User: How does a small protein grip a site that combines an exposed strand edge, which needs backbone hydrogen bonds, with a greasy helical patch, which needs shelter from water? The target is a Wzt C-terminal domain-containing protein from Cyanobacteriota, and the design is a 63-residue minibinder.

Target sequence: MAKSASSTKAPRTQAQPKQQTHSETRARYTLGPVSFELSDFRIQGTADDLSVPSPEQSPSIIAEDEIFLATLNIRFNKSPRSALLMCLGTQIIVNLHFEGQGRQTSELDMAAIIVTQKGEFAYAVELEGLPSDLEMHPGLYEVSATVEVGSAEHECSPFVLGYGYMSDLLLQVHPAI

Starting binder: RRLYQFNYKNKTEEEQYEEFAEMVILFFGRELGREKIEIIAEYARENGMPVAARAFESYLARL

Computed backbone of the complex, before any changes:
Amino acid sequence: MAKSASSTKAPRTQAQPKQQTHSETRARYTLGPVSFELSDFRIQGTADDLSVPSPEQSPSIIAEDEIFLATLNIRFNKSPRSALLMCLGTQIIVNLHFEGQGRQTSELDMAAIIVTQKGEFAYAVELEGLPSDLEMHPGLYEVSATVEVGSAEHECSPFVLGYGYMSDLLLQVHPAI
Amino acid sequence: RRLYQFNYKNKTEEEQYEEFAEMVILFFGRELGREKIEIIAEYARENGMPVAARAFESYLARL
Repeated sequence: MAKSASSTKAPRTQAQPKQQTHSETRARYTLGPVSFELSDFRIQGTADDLSVPSPEQSPSIIAEDEIFLATLNIRFNKSPRSALLMCLGTQIIVNLHFEGQGRQTSELDMAAIIVTQKGEFAYAVELEGLPSDLEMHPGLYEVSATVEVGSAEHECSPFVLGYGYMSDLLLQVHPAI
Repeated sequence: RRLYQFNYKNKTEEEQYEEFAEMVILFFGRELGREKIEIIAEYARENGMPVAARAFESYLARL
């Protein structure tokens, strides 16, 4: 089950230095009705729940039979337009794109859908995957995320209301032993 | 897919809010129904968006 975005009542951003100064956590914003920022894009294995990888510790290394957790944060600017869109129940589609290096690796996408809630401007997104189920063969993968903001009723529409992109995350998958 | 773009050139802030409300009506209005649009119009008025509220109210009057 995908986590609801409203569960992120975590403490405000600490004064601690960001560990992503040269990681590709930077989001692209466009002019329009929706302005948001993406941050803290990371992937971590779950075989050892004491492990909390950061982008500075890339690449993450996981086994084919190890569940990984991909996470990122979405923060909308607090503006009247954003407030209306949150109130409407706006759809956020997060796609992860895995591009393998080498002939035996694969290329795949994962998606999660979030619906905004009135008064909530920050959303923590989690996607869970298992390489063996995804046919993600051993090798090195470049991972990126795209975020699209729009209405579900307009899935055939050529337009989105907002777009974001993060890249340059690395994931290494090794055979199960 | 293309990002939806407002025509922001030479528009007042009020005109920009009106265009925003029209976009919301275009993309969401038919699926939201009268009651939800009434809620959004009231929310807009209570939160300092009277131009958007009037646009939603005008749409409701045409239903």

Reply: Every structure and binding outcome here is computed, not measured. The binder's Arg2 and Tyr4 pair their backbones with the target strand around Val160, while its Arg1 forms a salt bridge with target Glu148. Binder helices cover target Leu84, Cys87 and Leu88, using side chains that include Phe20, Phe28, Ile40 and Tyr43.

User: With the starting binder as the current lead, how does a variant with leucine 3 to isoleucine and leucine 26 to tyrosine compare?

Reply: It probably underperforms the lead. Leu3 rests against target Val160 and Gly162, while Leu26 has no lasting contact. The variant cannot be placed reliably, so neither edit can be singled out.

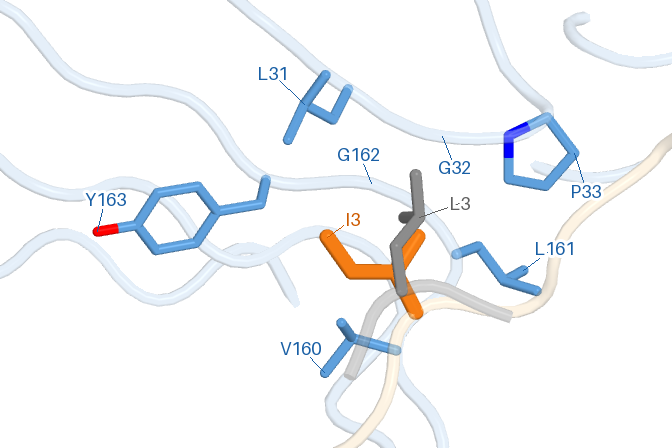
Leucine 3 to isoleucine near target Val160 and Gly162, with the old side chain gray, the new one orange and target residues blue. Throughout, dashed lines are the polar contacts of just the one model drawn; the discussion ignores those that don't recur across predictions.

User: Is leucine 26 to tyrosine with tyrosine 43 to glutamine favourable?

Reply: No, it is predicted to be unfavourable. Tyr43 covers target Ala83, Leu84, Cys87 and Lys118. Glutamine offers less nonpolar surface, but the pose is uncertain and Tyr26 could also be responsible.

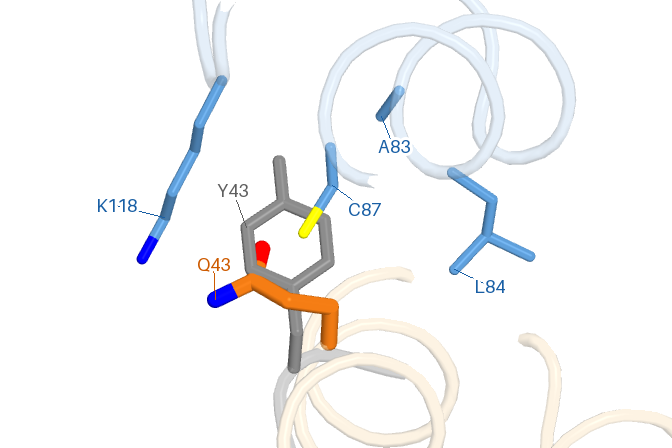
Tyrosine 43 to glutamine near target Ala83, Leu84, Cys87 and Lys118.

User: Is tyrosine 4 to lysine with tyrosine 17 to phenylalanine an improvement?

Reply: No, a predicted step backward. Tyr4 lies against target Phe159, and Tyr17 against target Pro80 and Arg81. One edit trades a ring for a charge and the other removes a hydroxyl, but no dependable pose shows which matters.

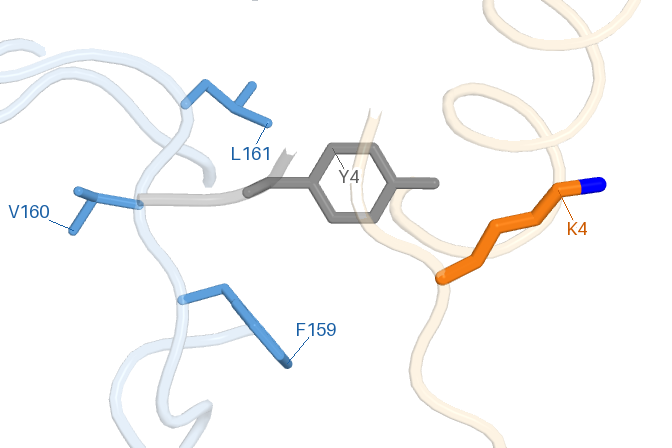
Tyrosine 4 to lysine, overlaid on the earlier pose, near target Phe159 and Val160.

User: Does combining leucine 3 to tryptophan, phenylalanine 27 to asparagine and phenylalanine 28 to valine make binding more or less avid?

Reply: Less avid, by prediction. Both phenylalanines touch target Leu161, and Phe28 also reaches target Leu88. Losing the rings plausibly uncovers these leucines, though the placement is unresolved and tryptophan's bulk may contribute.

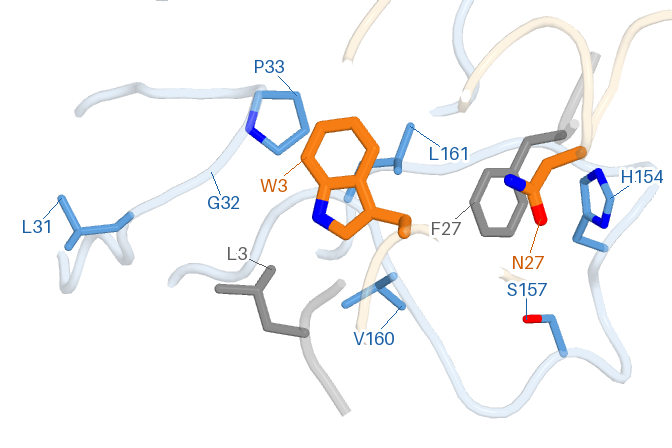
Leucine 3 to tryptophan and phenylalanine 27 to asparagine, overlaid on the earlier pose, near target His154, Val160 and Leu161.

User: Does tyrosine 4 to glutamine with leucine 32 to tyrosine lose or gain affinity?

Reply: It gains predicted affinity and becomes the current lead. The pose shifts. Position 4 gives up its pairing with target Val160 and meets target Ala27 and Arg28, while position 32 moves from target Leu88 to Glu153. Binder Phe20 now reaches target Leu88, and binder Leu26 reaches target Phe159. This variant alone cannot assign the credit.

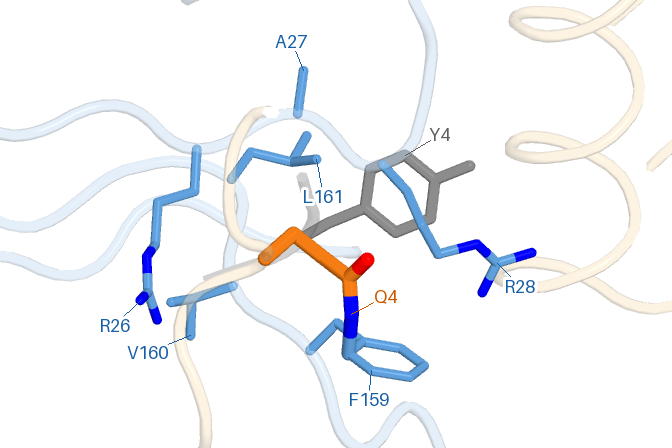
Tyrosine 4 to glutamine near target Ala27, Arg28, Phe159 and Val160.

User: How do glutamine 16 to valine and leucine 26 to isoleucine affect the binder?

Reply: The variant probably underperforms the lead. Val16 settles against target Leu31, which glutamine only grazes, and Ile26 keeps the contact with target Phe159. Binder Phe20 loses target Leu85, but the contacts offer no clear explanation.

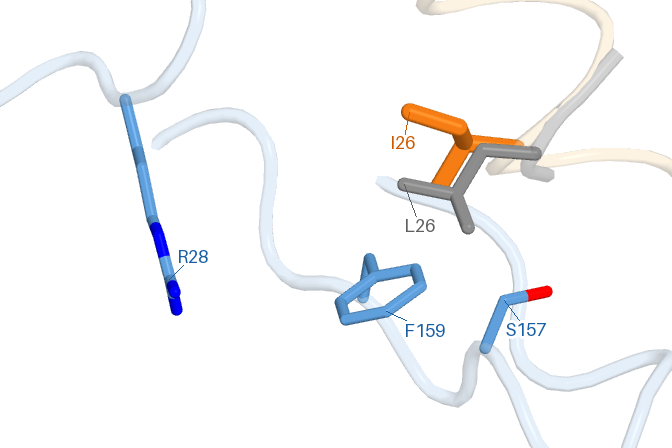
Leucine 26 to isoleucine near target Arg28, Ser157 and Phe159.

User: Is phenylalanine 27 to tyrosine with tyrosine 43 to arginine favourable?

Reply: No, the prediction is strongly unfavourable. Phe27 sits against target Ser151, Phe159 and Leu161, and Tyr43 against target Ala83, Cys87 and Lys118. A hydroxyl may be costly to bury, and arginine may repel the lysine, but no reliable pose supports either inference.

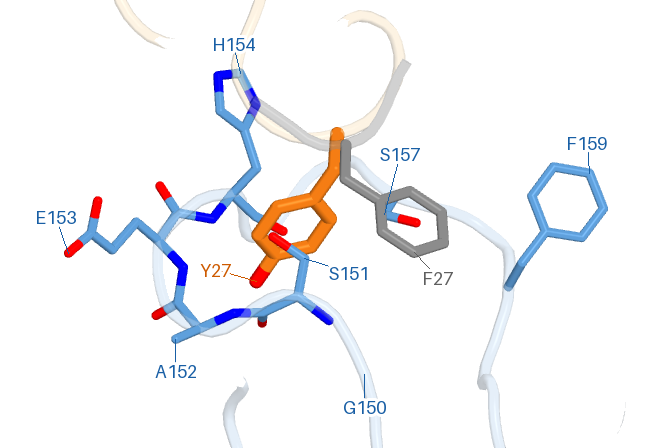
Phenylalanine 27 to tyrosine, overlaid on the earlier pose, near target Ser151 and Phe159.

User: Does methionine 49 to phenylalanine improve on the current lead?

Reply: No, it is a predicted step backward. Both side chains touch target Pro80, but the ring meets target Ala83 in place of Leu84. Flexible methionine may follow this surface better.

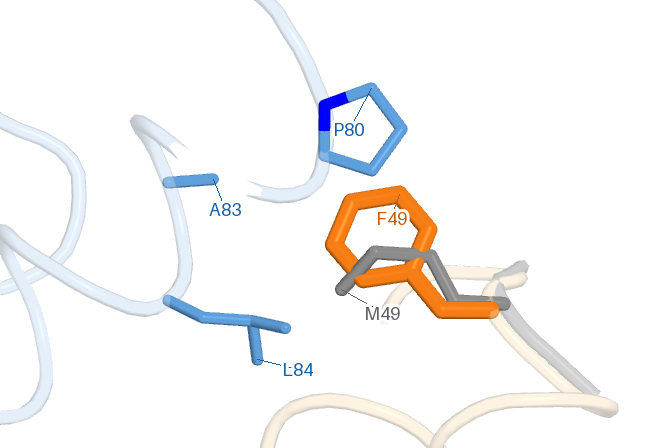
Methionine 49 to phenylalanine near target Pro80, Ala83 and Leu84.

User: Does the glutamine 4 to tyrosine variant bind more or less avidly?

Reply: Far more avidly in the prediction, and it becomes the current lead. The pose shifts, and Tyr4 regains its backbone hydrogen bond with target Val160 while lying against target Phe159 and Leu161. Binder Arg1 recovers its salt bridge, suggesting that the ring helps seat the whole strand. This design differs from the start only by Tyr32, so that edit appears to account for the earlier gain.

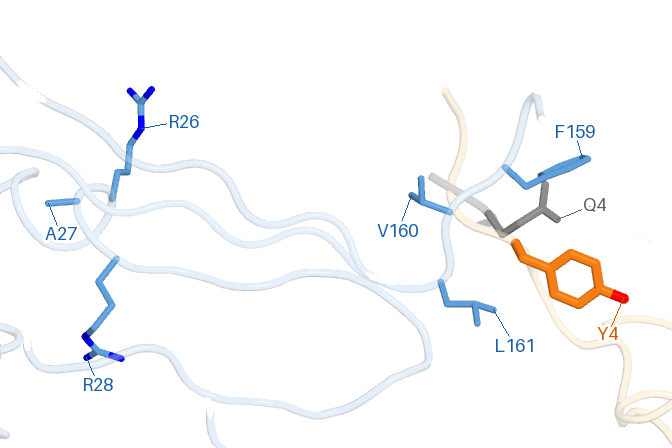
Glutamine 4 to tyrosine near target Phe159, Val160 and Leu161.

User: Does leucine 26 to alanine lose or gain affinity?

Reply: Neither, by prediction, so the lead stays. Leu26 touches target Phe159, whereas alanine only brushes target His154. The leucine contact seems dispensable, perhaps because other binder residues also cover that ring.

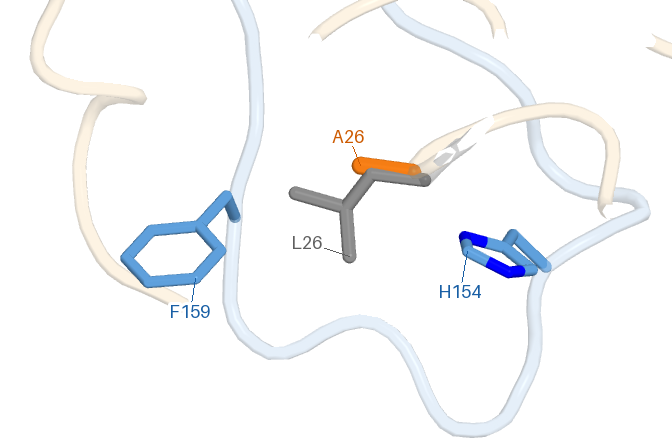
Leucine 26 to alanine near target His154 and Phe159.

User: How does arginine 2 to glutamate with leucine 26 to alanine compare?

Reply: It probably matches the lead, which is kept. Ala26 has no stable contact, while Glu2 retains the backbone hydrogen bonds to target Pro158 and Val160 and still touches Phe159. Pairing through the backbone would explain why charge reversal is tolerated.

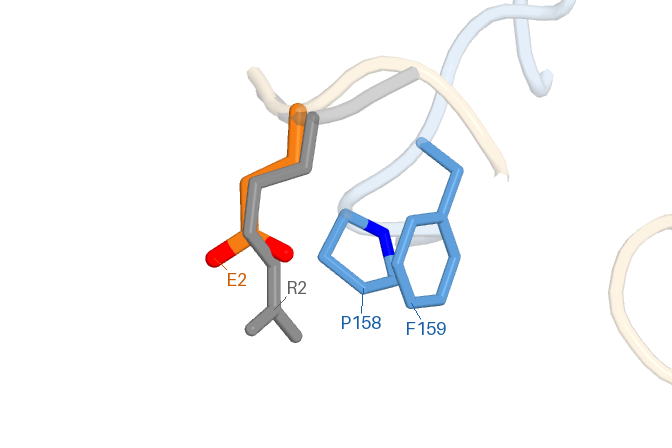
Arginine 2 to glutamate near target Pro158 and Phe159.

User: Is leucine 3 to serine with isoleucine 40 to glycine favourable?

Reply: No, it is predicted to be highly unfavourable. Leu3 covers target Leu31 and Val160 through Gly162, and Ile40 covers target Leu84, Cys87 and Leu88. Their small replacements hardly reach the target, and binder Val24 loses target Leu88. Either loss of packing could matter, and glycine may also loosen the helix.

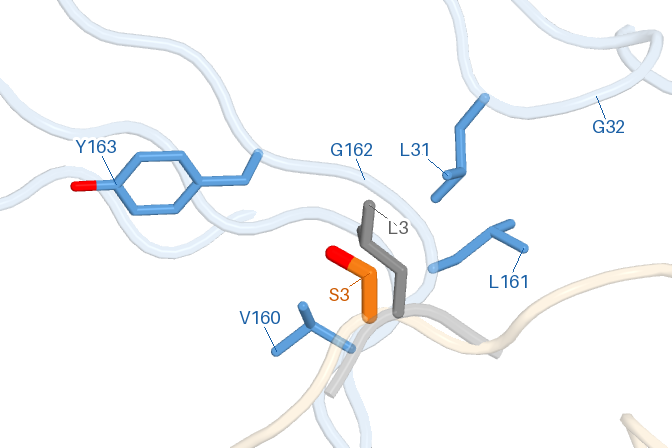
Leucine 3 to serine near target Leu31, Val160 and Gly162.

User: Is combining leucine 3 to phenylalanine, leucine 26 to alanine and alanine 55 to glycine an improvement?

Reply: Yes, a predicted improvement, and all three edits enter the current lead. Phe3 keeps most of leucine's contacts and adds target Gly32, Pro33 and Tyr163. Ala26 only skims target Ser157, and position 55 has no persistent contact before or after. The broader ring is the likeliest contributor, though it is not tested alone.

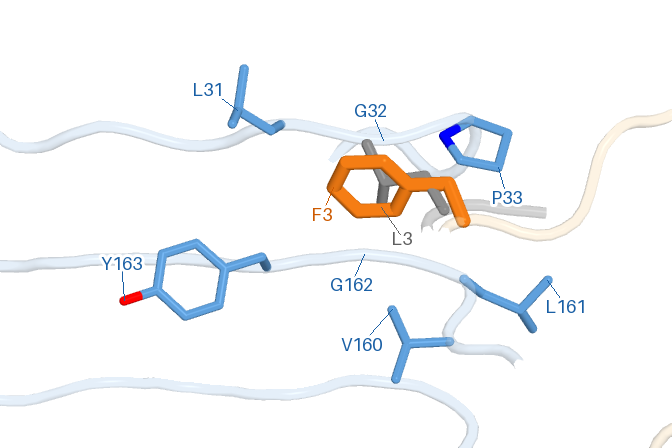
Leucine 3 to phenylalanine near target Leu31, Pro33, Val160 and Tyr163.

User: Does phenylalanine 28 to isoleucine with alanine 44 to leucine lose or gain affinity?

Reply: It loses a great deal of predicted affinity. Phe28 touches target Leu88 and makes a backbone hydrogen bond to target His154, while Ala44 just reaches target Leu84. Isoleucine might leave a gap and the new leucine might crowd its neighbours, but the variant has no trustworthy pose.

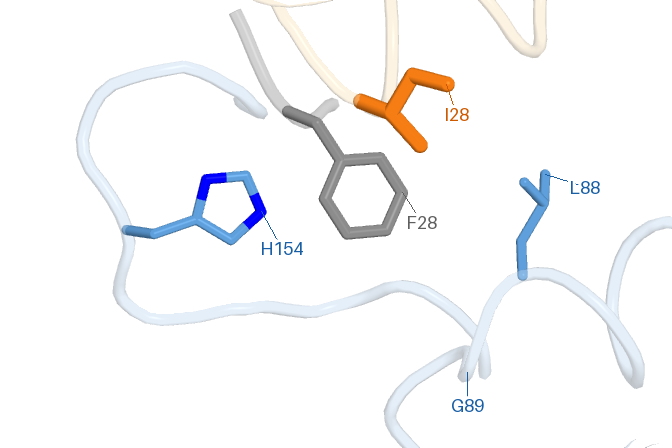
Phenylalanine 28 to isoleucine near target Leu88, Gly89 and His154.

User: How does valine 24 to leucine with phenylalanine 27 to tyrosine fare?

Reply: It probably underperforms the lead by a wide margin. Position 24 still touches target Leu88, and the ring at 27 exchanges target Val160 for Ser151. Binder Phe6 loses target Leu161 and binder Ile40 loses target Cys87, although contacts form with target Arg81 and Leu85. These changes do not readily explain so large a drop. Both Tyr27 variants fare badly, casting suspicion on the hydroxyl, but each carries another edit.

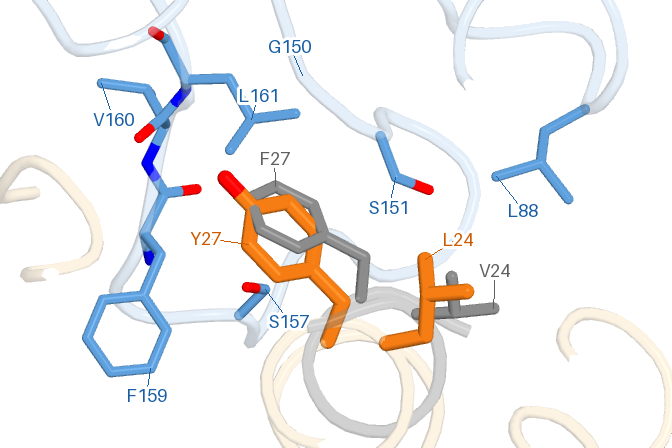
Phenylalanine 27 to tyrosine and valine 24 to leucine near target Leu88, Ser151, Phe159 and Leu161.

User: Are arginine 1 to asparagine, isoleucine 40 to serine and tyrosine 43 to isoleucine favourable together?

Reply: No, the computed outcome is very unfavourable. The edits remove the charge that pairs with target Glu148 and shrink the side chains covering target Cys87 and its neighbours. With the placement uncertain, any of them could be responsible.

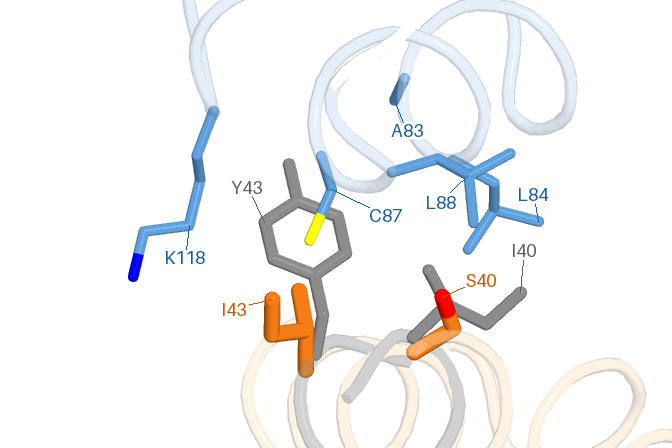
Tyrosine 43 to isoleucine and isoleucine 40 to serine, overlaid on the earlier pose, near target Cys87, Leu88 and Lys118.

User: Is glutamate 13 to glutamine an improvement?

Reply: No, it is predicted to be roughly equal, and the lead stays. Glu13 scarcely meets target Arg81, whereas Gln13 hydrogen-bonds to it. Competition from water, or the lost charge attraction, may cancel the benefit.

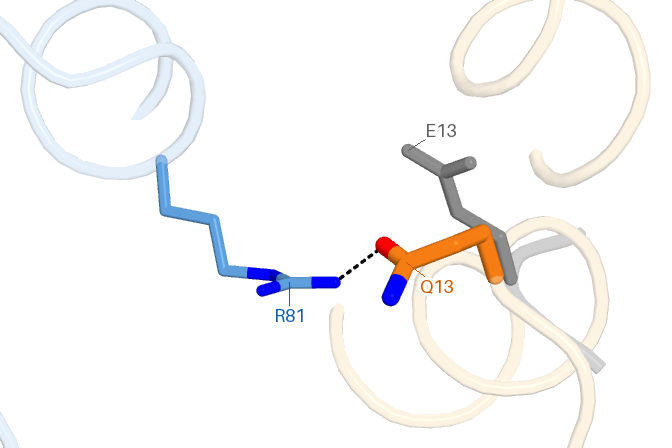
Glutamate 13 to glutamine near target Arg81.

User: Does a variant with tyrosine 17 to glutamine, phenylalanine 20 to glycine and methionine 49 to glutamate bind more or less avidly?

Reply: Far less avidly, by prediction. All three original side chains shelter target Leu84. Glycine and polar replacements plausibly dismantle that cover, although no convincing pose emerges and their effects cannot be separated.

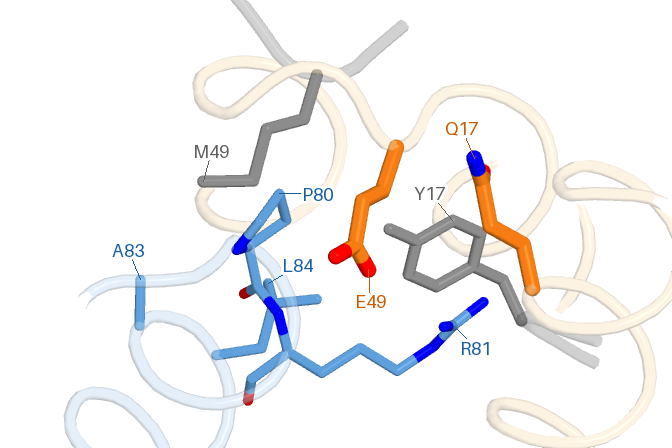
Methionine 49 to glutamate and tyrosine 17 to glutamine, overlaid on the earlier pose, near target Pro80, Arg81 and Leu84.

User: Which design is best overall?

Reply: The one carrying leucine 3 to phenylalanine, leucine 26 to alanine, leucine 32 to tyrosine and alanine 55 to glycine. It is predicted to bind far better than the start, with a confidently modelled interface.

Final binder: RRFYQFNYKNKTEEEQYEEFAEMVIAFFGREYGREKIEIIAEYARENGMPVAARGFESYLARL

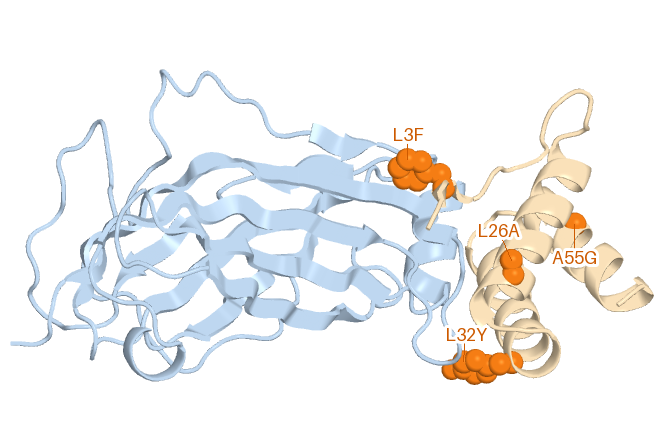
The final complex, with the target pale blue, the binder pale orange and side chains that differ from the start as orange spheres.

User: What does this target want from a binder?

Reply: The predictions favour a binder strand paired with target Pro158 and Val160. Tyrosine at binder position 4 has the clearest support, and phenylalanine at 3 probably helps by spreading toward target Pro33 and Tyr163. Arg1 supplies a positive partner for target Glu148. Tyr32 is also favoured, though it has no steady contact in the final interface to explain why.

They also favour keeping hydrophobic cover. Binder Tyr17, Phe20 and flexible Met49 surround target Leu84, binder Val24, Phe28, Ile40 and Tyr43 cover the patch at target Cys87 and Leu88, and binder Phe27 lies against target Phe159 and Leu161. The binder tolerates glutamate at 2, glutamine at 13 and alanine at 26.

The predictions argue against glutamine at 4 and phenylalanine at 49. On the weaker evidence of combined edits, they also discourage tyrosine at 27 and smaller or more polar replacements for the side chains covering the target's nonpolar patches.